Biochemist: The target is a RidA family protein from Listeria booriae: MKKSRNPKNIHPPLANYVHQIEINNPMKVLILSGQIGMNQEQVIPNDSVEQWEIALANIKANIEAANLEVADITKMTFYVVEPIESSIRGSILDNFFAGHKPCMTYLQIKALANPALKVEIDVEIYK

The starting binder is a nanobody: DVQLQASGGGSVQAGGSLRLSCVASQNIPPNIVLGWYRQVPGSQRERVALINDRGTVYAGSVEGRFTISRDNAKNSIYLQMNNLKPEDSAVYYCRAVLSPAYWGQGTQVTVSS

The two are predicted to dock like this:
């Protein structure tokens, strides 16, 4: 059982996320390694938007392999070297989540392990 | 899947203008990010311009010369290219962000000096 909540005595969420998700007796937990913008042929596109598309597609593929779906995502953490313009990023995430609002943490960082990488994303699911 | 077909390419002298069109195979919600990309043989594709319902973003190399626009009633986006330079010569592609990676054939733009 999951319960989303935004306590009224703190600031409202600044984007399409929730402050918390309370989980009671999860039947399944899925933890992903950080997902990157690398395709099956091990190509990393120069374009940051293309890297986001691939990373999100890789997340979806991992989740579906566990018989889960994007709407089951509980927490997503973003490590971003080269930011995308905020309205574009918002549209990409809104389309990916299709109305689902997980918990989110977004960090701009100096570098990732491979210098060609511009984004890496962690995902946790408690269902 | 949304499939997009780009057209309007051609040959033009430096300083000239072209207008590219891109028509989607089905209705695209206004908040979907659409864009133009280009590719020179032997190089990776380069993002030229993006548009959603809140704004536009341009590559630095085309800012001030190119304008992306969208007509939701026609499921189309356009790229107005002004003051064209030989380095703008490429195959131009359009696509929706988060669609499966399907680039189609694109449309050739050739700018001669």
């Amino acid at each position: 059982m999951k319960k989303s909540r935004n306590p009224k005595n703190i600031h409202p969420p600044l984007a399409n996320y929730v402050h918390q998700i309370e989980i009671n007796n999860p039947m399944k937990v899925l933890i992903l390694s950080g997902q990157i913008g690398m395709n099956q042929e091990q190509v990393i596109p120069n374009d940051s938007v293309e890297q986001w598309e691939i990373a999100l597609a890789n997340i979806k593929a991992n989740i579906e392999a566990a018989n889960l779906e994007v709407a089951d995502i509980t927490k997503m953490t973003f490590y971003v070297v080269e930011p995308i313009e905020s309205s574009i990023r918002g549209s990409i995430l809104d389309n990916f989540f299709a109305g689902h609002k997980p918990c989110m943490t977004y960090l701009q960082i100096k570098a990732l392990a491979n210098p060609a990488l511009k984004v890496e994303i962690d995902v946790e699911i408690y269902k | 899947d949304v499939q997009l077909q780009a057209s309007g390419g051609g040959s033009v002298q430096a300083g000239g203008s072209l207008r590219l069109s891109c028509v989607a195979s089905q209705n695209i919600p206004p908040n979907i990010v659409l864009g133009w990309y280009r590719q020179v043989p032997g190089s990776q594709r380069e993002r030229v311009a993006l548009i959603n319902d809140r704004g536009t973003v341009y590559a630095g190399s085309v800012e001030g010369r190119f304008t992306i626009s969208r007509d939701n009633a026609k499921n189309s986006i356009y790229l107005q290219m002004n003051n064209l330079k030989p380095e703008d010569s490429a195959v131009y592609y359009c696509r929706a962000v988060l669609s499966p990676a399907y680039w189609g054939q694109g449309t050739q733009v050739t700018v001669s000096s």

Where do they meet?

Structural biologist: On a largely helical surface, with the target's Asp47, Glu50 and Glu53 forming an acidic patch and its Ile88, Ile92 and Phe96 a nonpolar one. All structures and outcomes here are computed, not measured. Numbering is sequential along each chain, with no antibody scheme. Each mutant is built on and compared with the reference, the best design so far.

Biochemist: Does N31T with N52L make a stronger binder or a weaker one?

Structural biologist: A weaker one, as predicted. In CDR1, Thr31 loses Asn31's backbone hydrogen bond to the target's Ser91. In CDR2, Leu52 lies against the target's Ser87 and Ile88 but cannot reproduce Asn52's hydrogen bonds to Ser87 and Ser91. Either loss could matter.

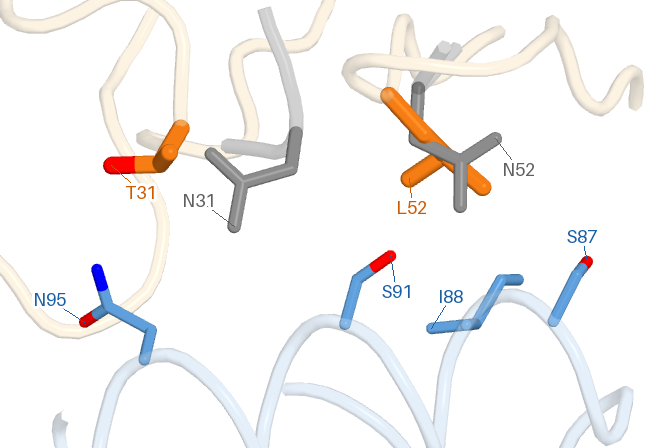
N52L and N31T near the target's Ser87, Ile88, Ser91 and Asn95, with old side chains gray, new ones orange and target residues blue. The close-ups each come from a single predicted structure, whose polar contacts are dashed; a bond that most other predictions lack is treated as absent in the text.

Biochemist: Should I worry about I32M with L98I?

Structural biologist: No, predicted binding is about the same, so the reference stays. Met32 in CDR1 loosens contact with the target's Asn95. In CDR3, Ile98 gives up Leu98's backbone hydrogen bond to the target's Glu53 and its nonpolar packing. A new hydrogen bond from framework Tyr37 to the target's Asp47 may compensate.

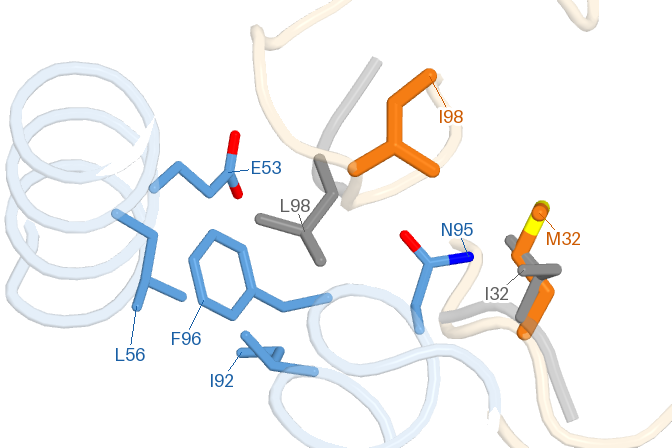
L98I and I32M with the target's Glu53, Leu56, Ile92, Asn95 and Phe96.

Biochemist: How do you rate V97K?

Structural biologist: Most likely very harmful. Val97 in CDR3 nestles against the target's Val49, Glu53 and Ile92, and with lysine no reliable binding arrangement emerges. A long, charged side chain probably fits this snug spot poorly, despite the nearby acid.

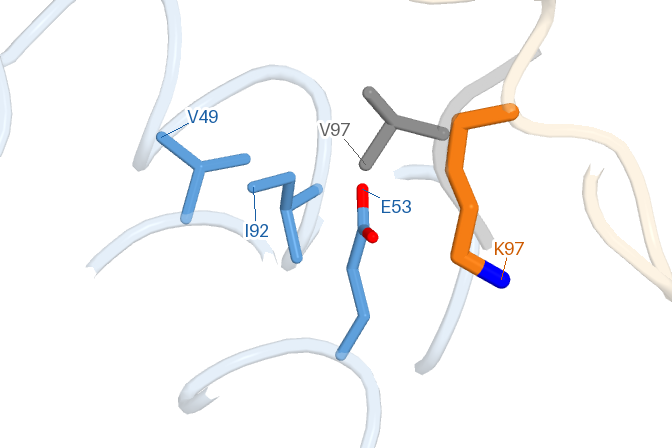
V97K with the target's Val49, Glu53 and Ile92.

Biochemist: If we introduce S99I, should we expect improvement?

Structural biologist: Yes, improvement is expected. Ser99 in CDR3 only grazes the target's Glu53, whereas Ile99 reaches its Leu56, Ala57 and Phe96, plausibly shielding them from water. Framework Tyr37 and Gln44 also gain hydrogen bonds to the target's Asp47 and Asn46. This becomes the reference.

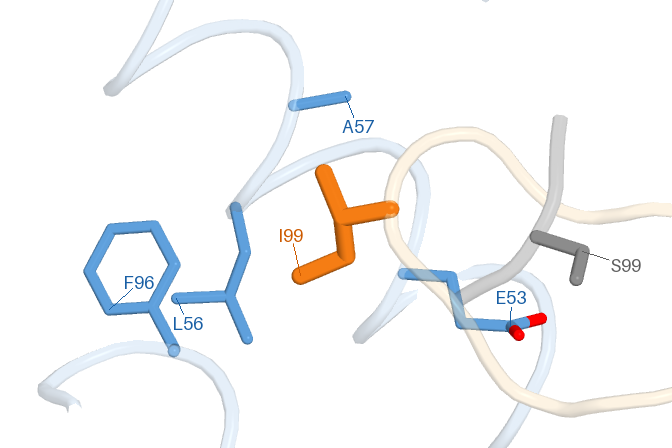
S99I with the target's Glu53, Leu56, Ala57 and Phe96, the old binder overlaid on the new pose.

Biochemist: Is R95M with I99K stronger or weaker?

Structural biologist: Weaker, by prediction. Met95 in CDR3 cannot keep Arg95's salt bridge to the target's Glu53. Lys99 trades the target's Leu56 and Ala57 for a hydrogen bond to its Asn95 backbone, and the binder's Val97 and Leu98 lose contacts too. The blame cannot be divided between the changes.

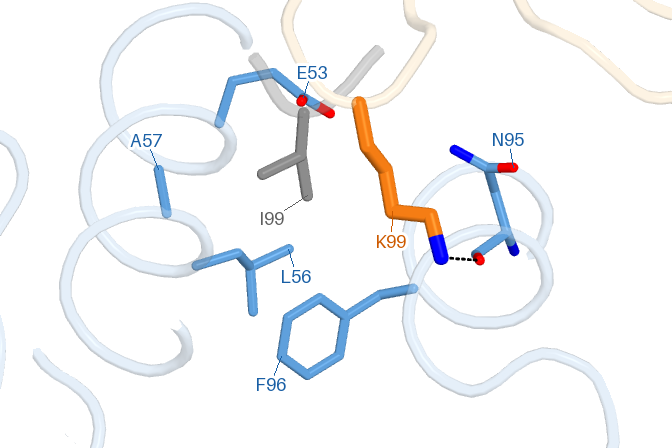
I99K with the target's Glu53, Leu56, Ala57, Asn95 and Phe96.

Biochemist: Could P100E damage binding?

Structural biologist: Yes, binding is predicted to worsen. Neither residue holds on to the target, so contacts don't explain it. Proline may brace CDR3, or glutamate may be unwelcome near an acidic surface.

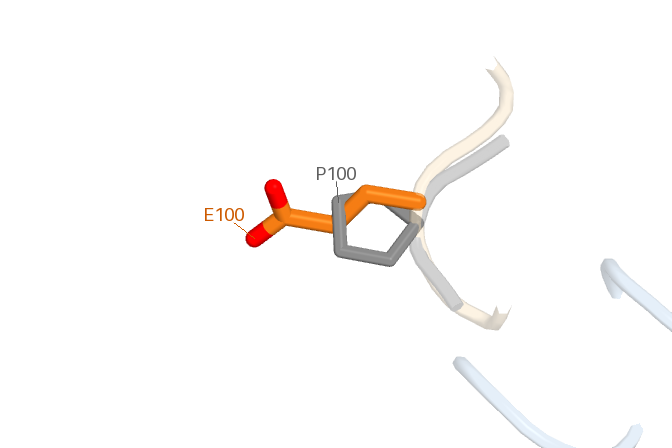
P100E, with no target residue close enough to draw.

Biochemist: What is your rating of N31Q with I32M?

Structural biologist: Harmful, most likely. Gln31 loses the backbone hydrogen bond to the target's Ser91, and Met32 only brushes its Asn95. Farther away, the binder's Tyr37 lets go of the target's Asp47 and Glu50, suggesting that CDR1 influences how the whole nanobody sits.

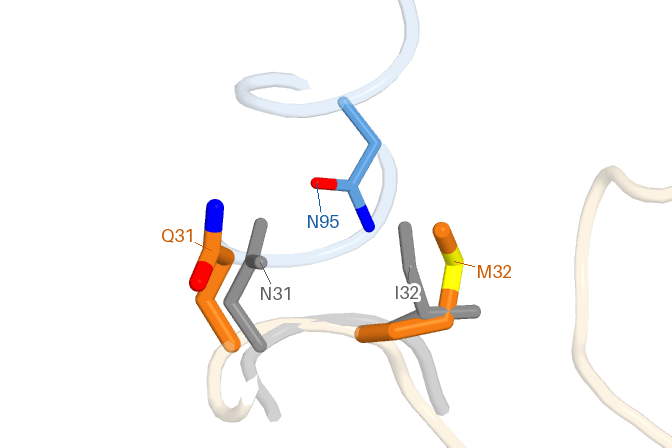
N31Q and I32M with the target's Asn95.

Biochemist: Should we expect a gain from A96Y?

Structural biologist: No, expect a decline. Like alanine, tyrosine at this CDR3 position only skims the target's Glu53, and the binder's Ile32 comes off the target's Asn95. The ring may crowd the neighbouring loops.

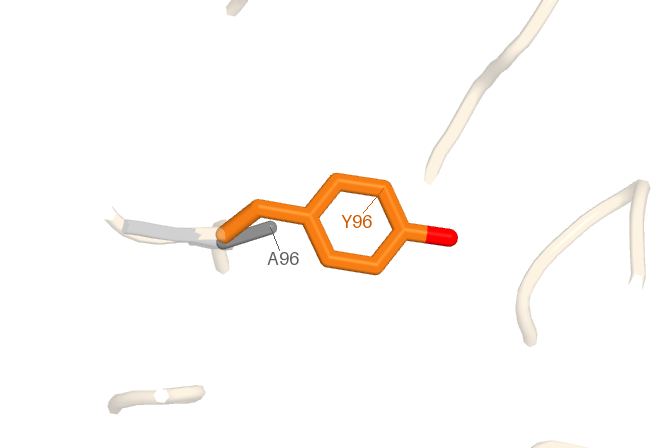
A96Y, with no target residue near enough to show.

Biochemist: Which way does N31G with A96N go?

Structural biologist: Toward much weaker predicted binding. Gly31 keeps the backbone hydrogen bond to the target's Ser91, Asn96 loses the faint contact with its Glu53, and the binder's Gln44 loses a hydrogen bond to the target's Asn46. That hardly explains so large a drop; altered loop shape might.

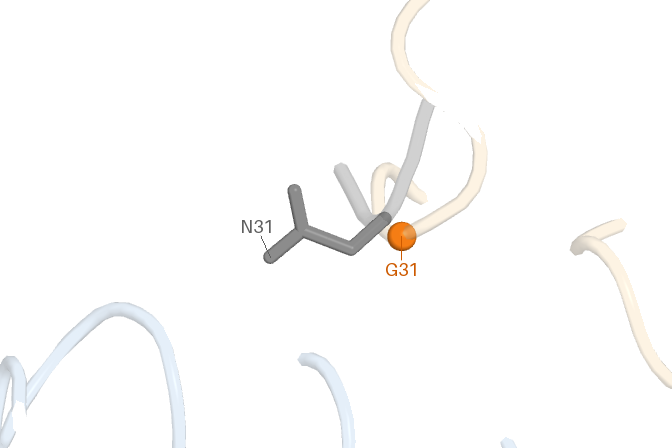
N31G, with no target residue within drawing range.

Biochemist: Is Y58S with L98S cause for concern?

Structural biologist: No, it should enhance binding, and it becomes the reference. Position 58 in CDR2 has no lasting target contact either way. Ser98 keeps Leu98's hydrogen bond to the target's Glu53, which uses the backbone and so needs no bulky side chain. Contacts don't reveal which change helps.

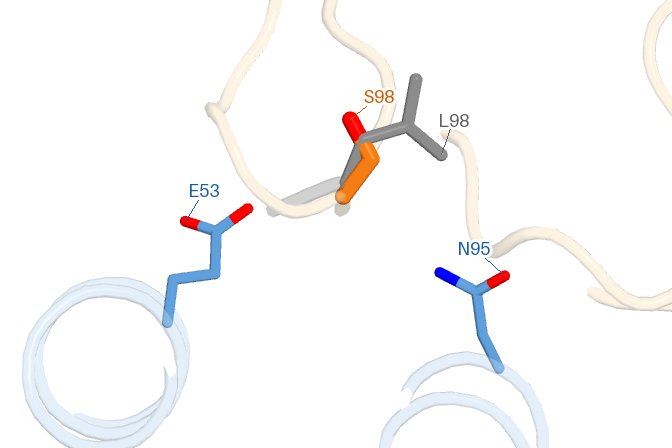
L98S with the target's Glu53 and Asn95.

Biochemist: How would you rate V33I with S98N?

Structural biologist: Probably harmful. Asn98 preserves the bond to the target's Glu53, while Ile33 in CDR1 adds the target's Ser91 to Val33's contact with Ile88. The binder's Arg54 gains a salt bridge to the target's Asp94, but Ile32 leaves the target's Asn95 and Asn52 loses its bond to the Ser87 backbone. Extra bulk may displace these neighbours.

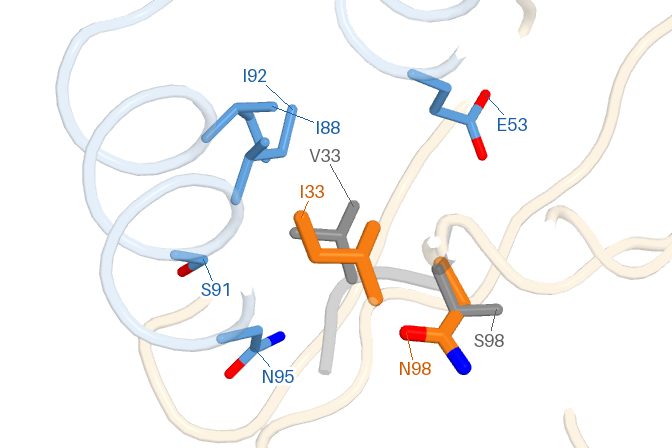
V33I and S98N with the target's Glu53, Ile88, Ser91, Ile92 and Asn95.

Biochemist: Would I99M with A101K improve the binder?

Structural biologist: No, a decline is expected. Met99 loses Ile99's hold on the target's Leu56, Ala57 and Phe96, and Lys101 in CDR3 loses alanine's light contact with its Glu53. Flexible methionine may settle less well than branched isoleucine, though the lysine could also be responsible.

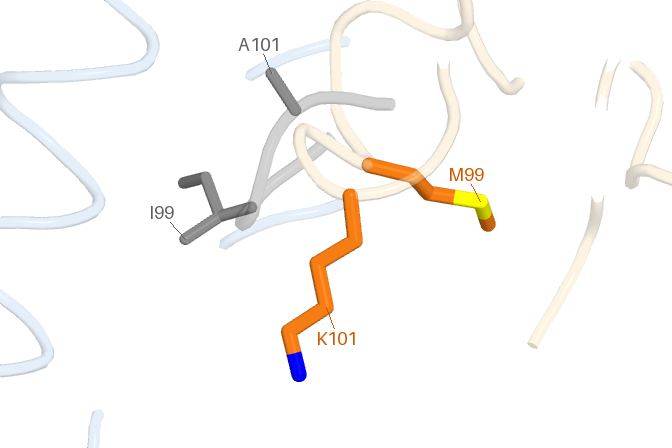
I99M and A101K, the old binder overlaid on the new pose, with no target residue close enough to draw.

Biochemist: Is I28L with G55V a stronger binder or a weaker one?

Structural biologist: Stronger, as modelled, and it becomes the reference. Position 28 in CDR1 stays clear of the target. In CDR2, Val55 rests on the target's Ser87 and Ile88, where glycine offered nothing. The binder's Asn52 also gains contact with Ile88, although Ile32 leaves the target's Asn95. Covering Ile88 is a plausible explanation, but G55V is not tested alone.

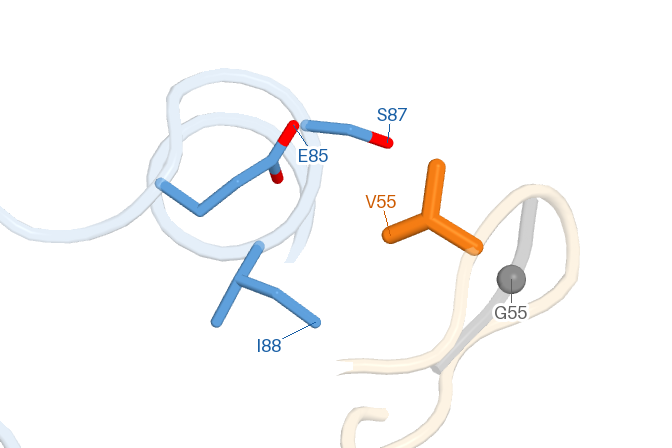
G55V with the target's Glu85, Ser87 and Ile88.

Biochemist: Might R95F wreck binding?

Structural biologist: No, it seems to leave predicted binding about the same, and the reference stays. Phe95 forfeits the salt bridge to the target's Glu53 and only grazes its Val49 and Glu50. The binder's Ser98 loses its backbone bond to Glu53, but Ala101 forms one, and CDR1 gains contacts with the target's Ile92 and Asn95. This rearrangement may offset the losses.

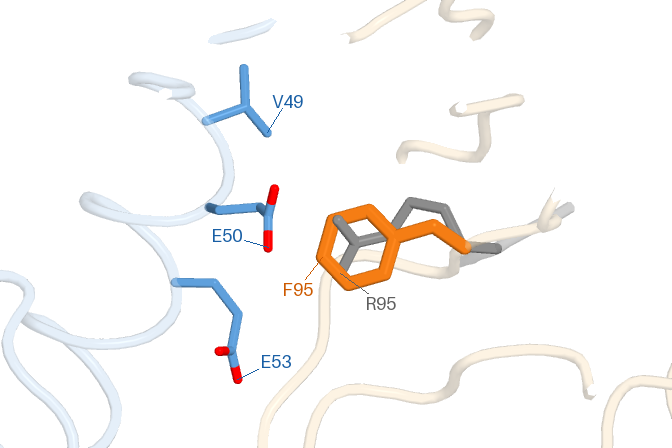
R95F with the target's Val49, Glu50 and Glu53.

Biochemist: What is your verdict on V33M?

Structural biologist: Very harmful, most likely. Met33 still touches the target's Ile88, but the binder's Asn52 loses its hydrogen bonds to the target's Ser87 and its contact with Ile88. As with isoleucine here, a larger side chain seems to dislodge Asn52.

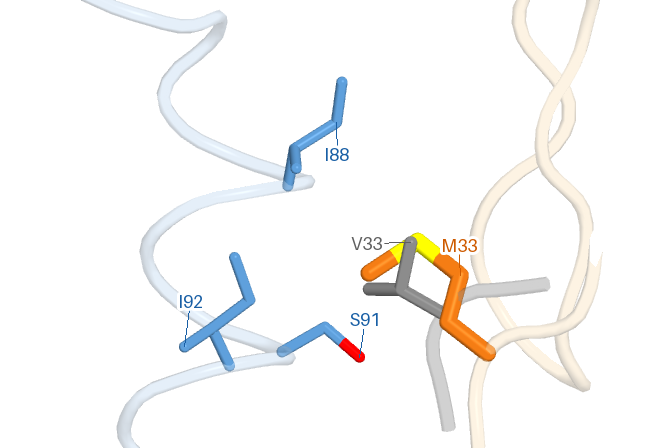
V33M with the target's Ile88, Ser91 and Ile92.

Biochemist: If we introduce N52Q with V55N, should binding improve?

Structural biologist: No, expect a steep decline. Gln52 rests on the target's Ser91 without Asn52's hydrogen bonds to Ser87 and Ser91, and both it and polar Asn55 lose the target's Ile88. The longer amide probably misses the geometry, though either change could drive the drop.

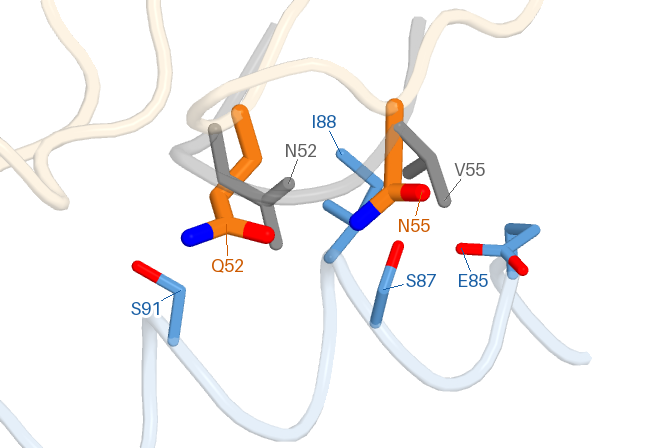
N52Q and V55N with the target's Glu85, Ser87, Ile88 and Ser91.

Biochemist: Which design is best overall?

Structural biologist: The one carrying I28L, G55V, Y58S, L98S and S99I. It is predicted to bind far better than the start, with a confidently modelled interface: DVQLQASGGGSVQAGGSLRLSCVASQNLPPNIVLGWYRQVPGSQRERVALINDRVTVSAGSVEGRFTISRDNAKNSIYLQMNNLKPEDSAVYYCRAVSIPAYWGQGTQVTVSS

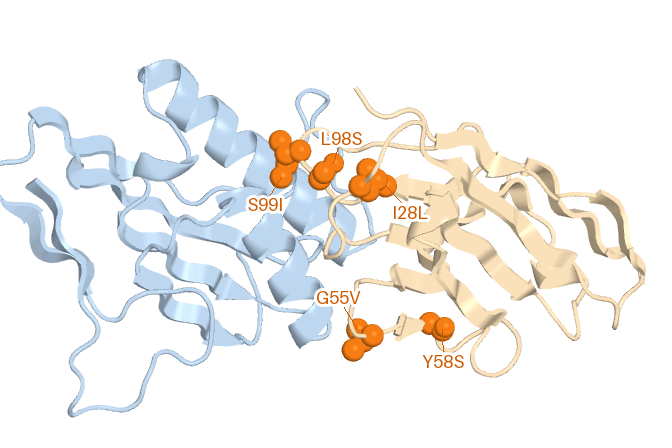
The final complex, with the target pale blue, the binder pale orange and side chains that differ from the start as orange spheres.

Biochemist: So what does this target want from a binder?

Structural biologist: The predictions favor compact nonpolar side chains on its hydrophobic patches: Ile99 against the target's Leu56, Ala57 and Phe96, Val97 against its Val49 and Ile92, and Val33 and Val55 around its Ile88. They favor the binder's Asn52 for hydrogen bonds to the target's Ser87 and Ser91, with backbone bonds from Asn31 to Ser91 and from Ser98 to Glu53.

On the acidic side, the binder's Tyr37, Arg45 and Arg47 meet the target's Asp47 and Glu50, though none is varied here. Its Arg95 pairs with the target's Glu53 but appears replaceable by phenylalanine. In the binder, the predictions argue against lysine at 97, extra bulk at 33 or 96 and glutamate at 100 and, less firmly because those changes come in pairs, against replacing Asn31, Asn52 or Ile99.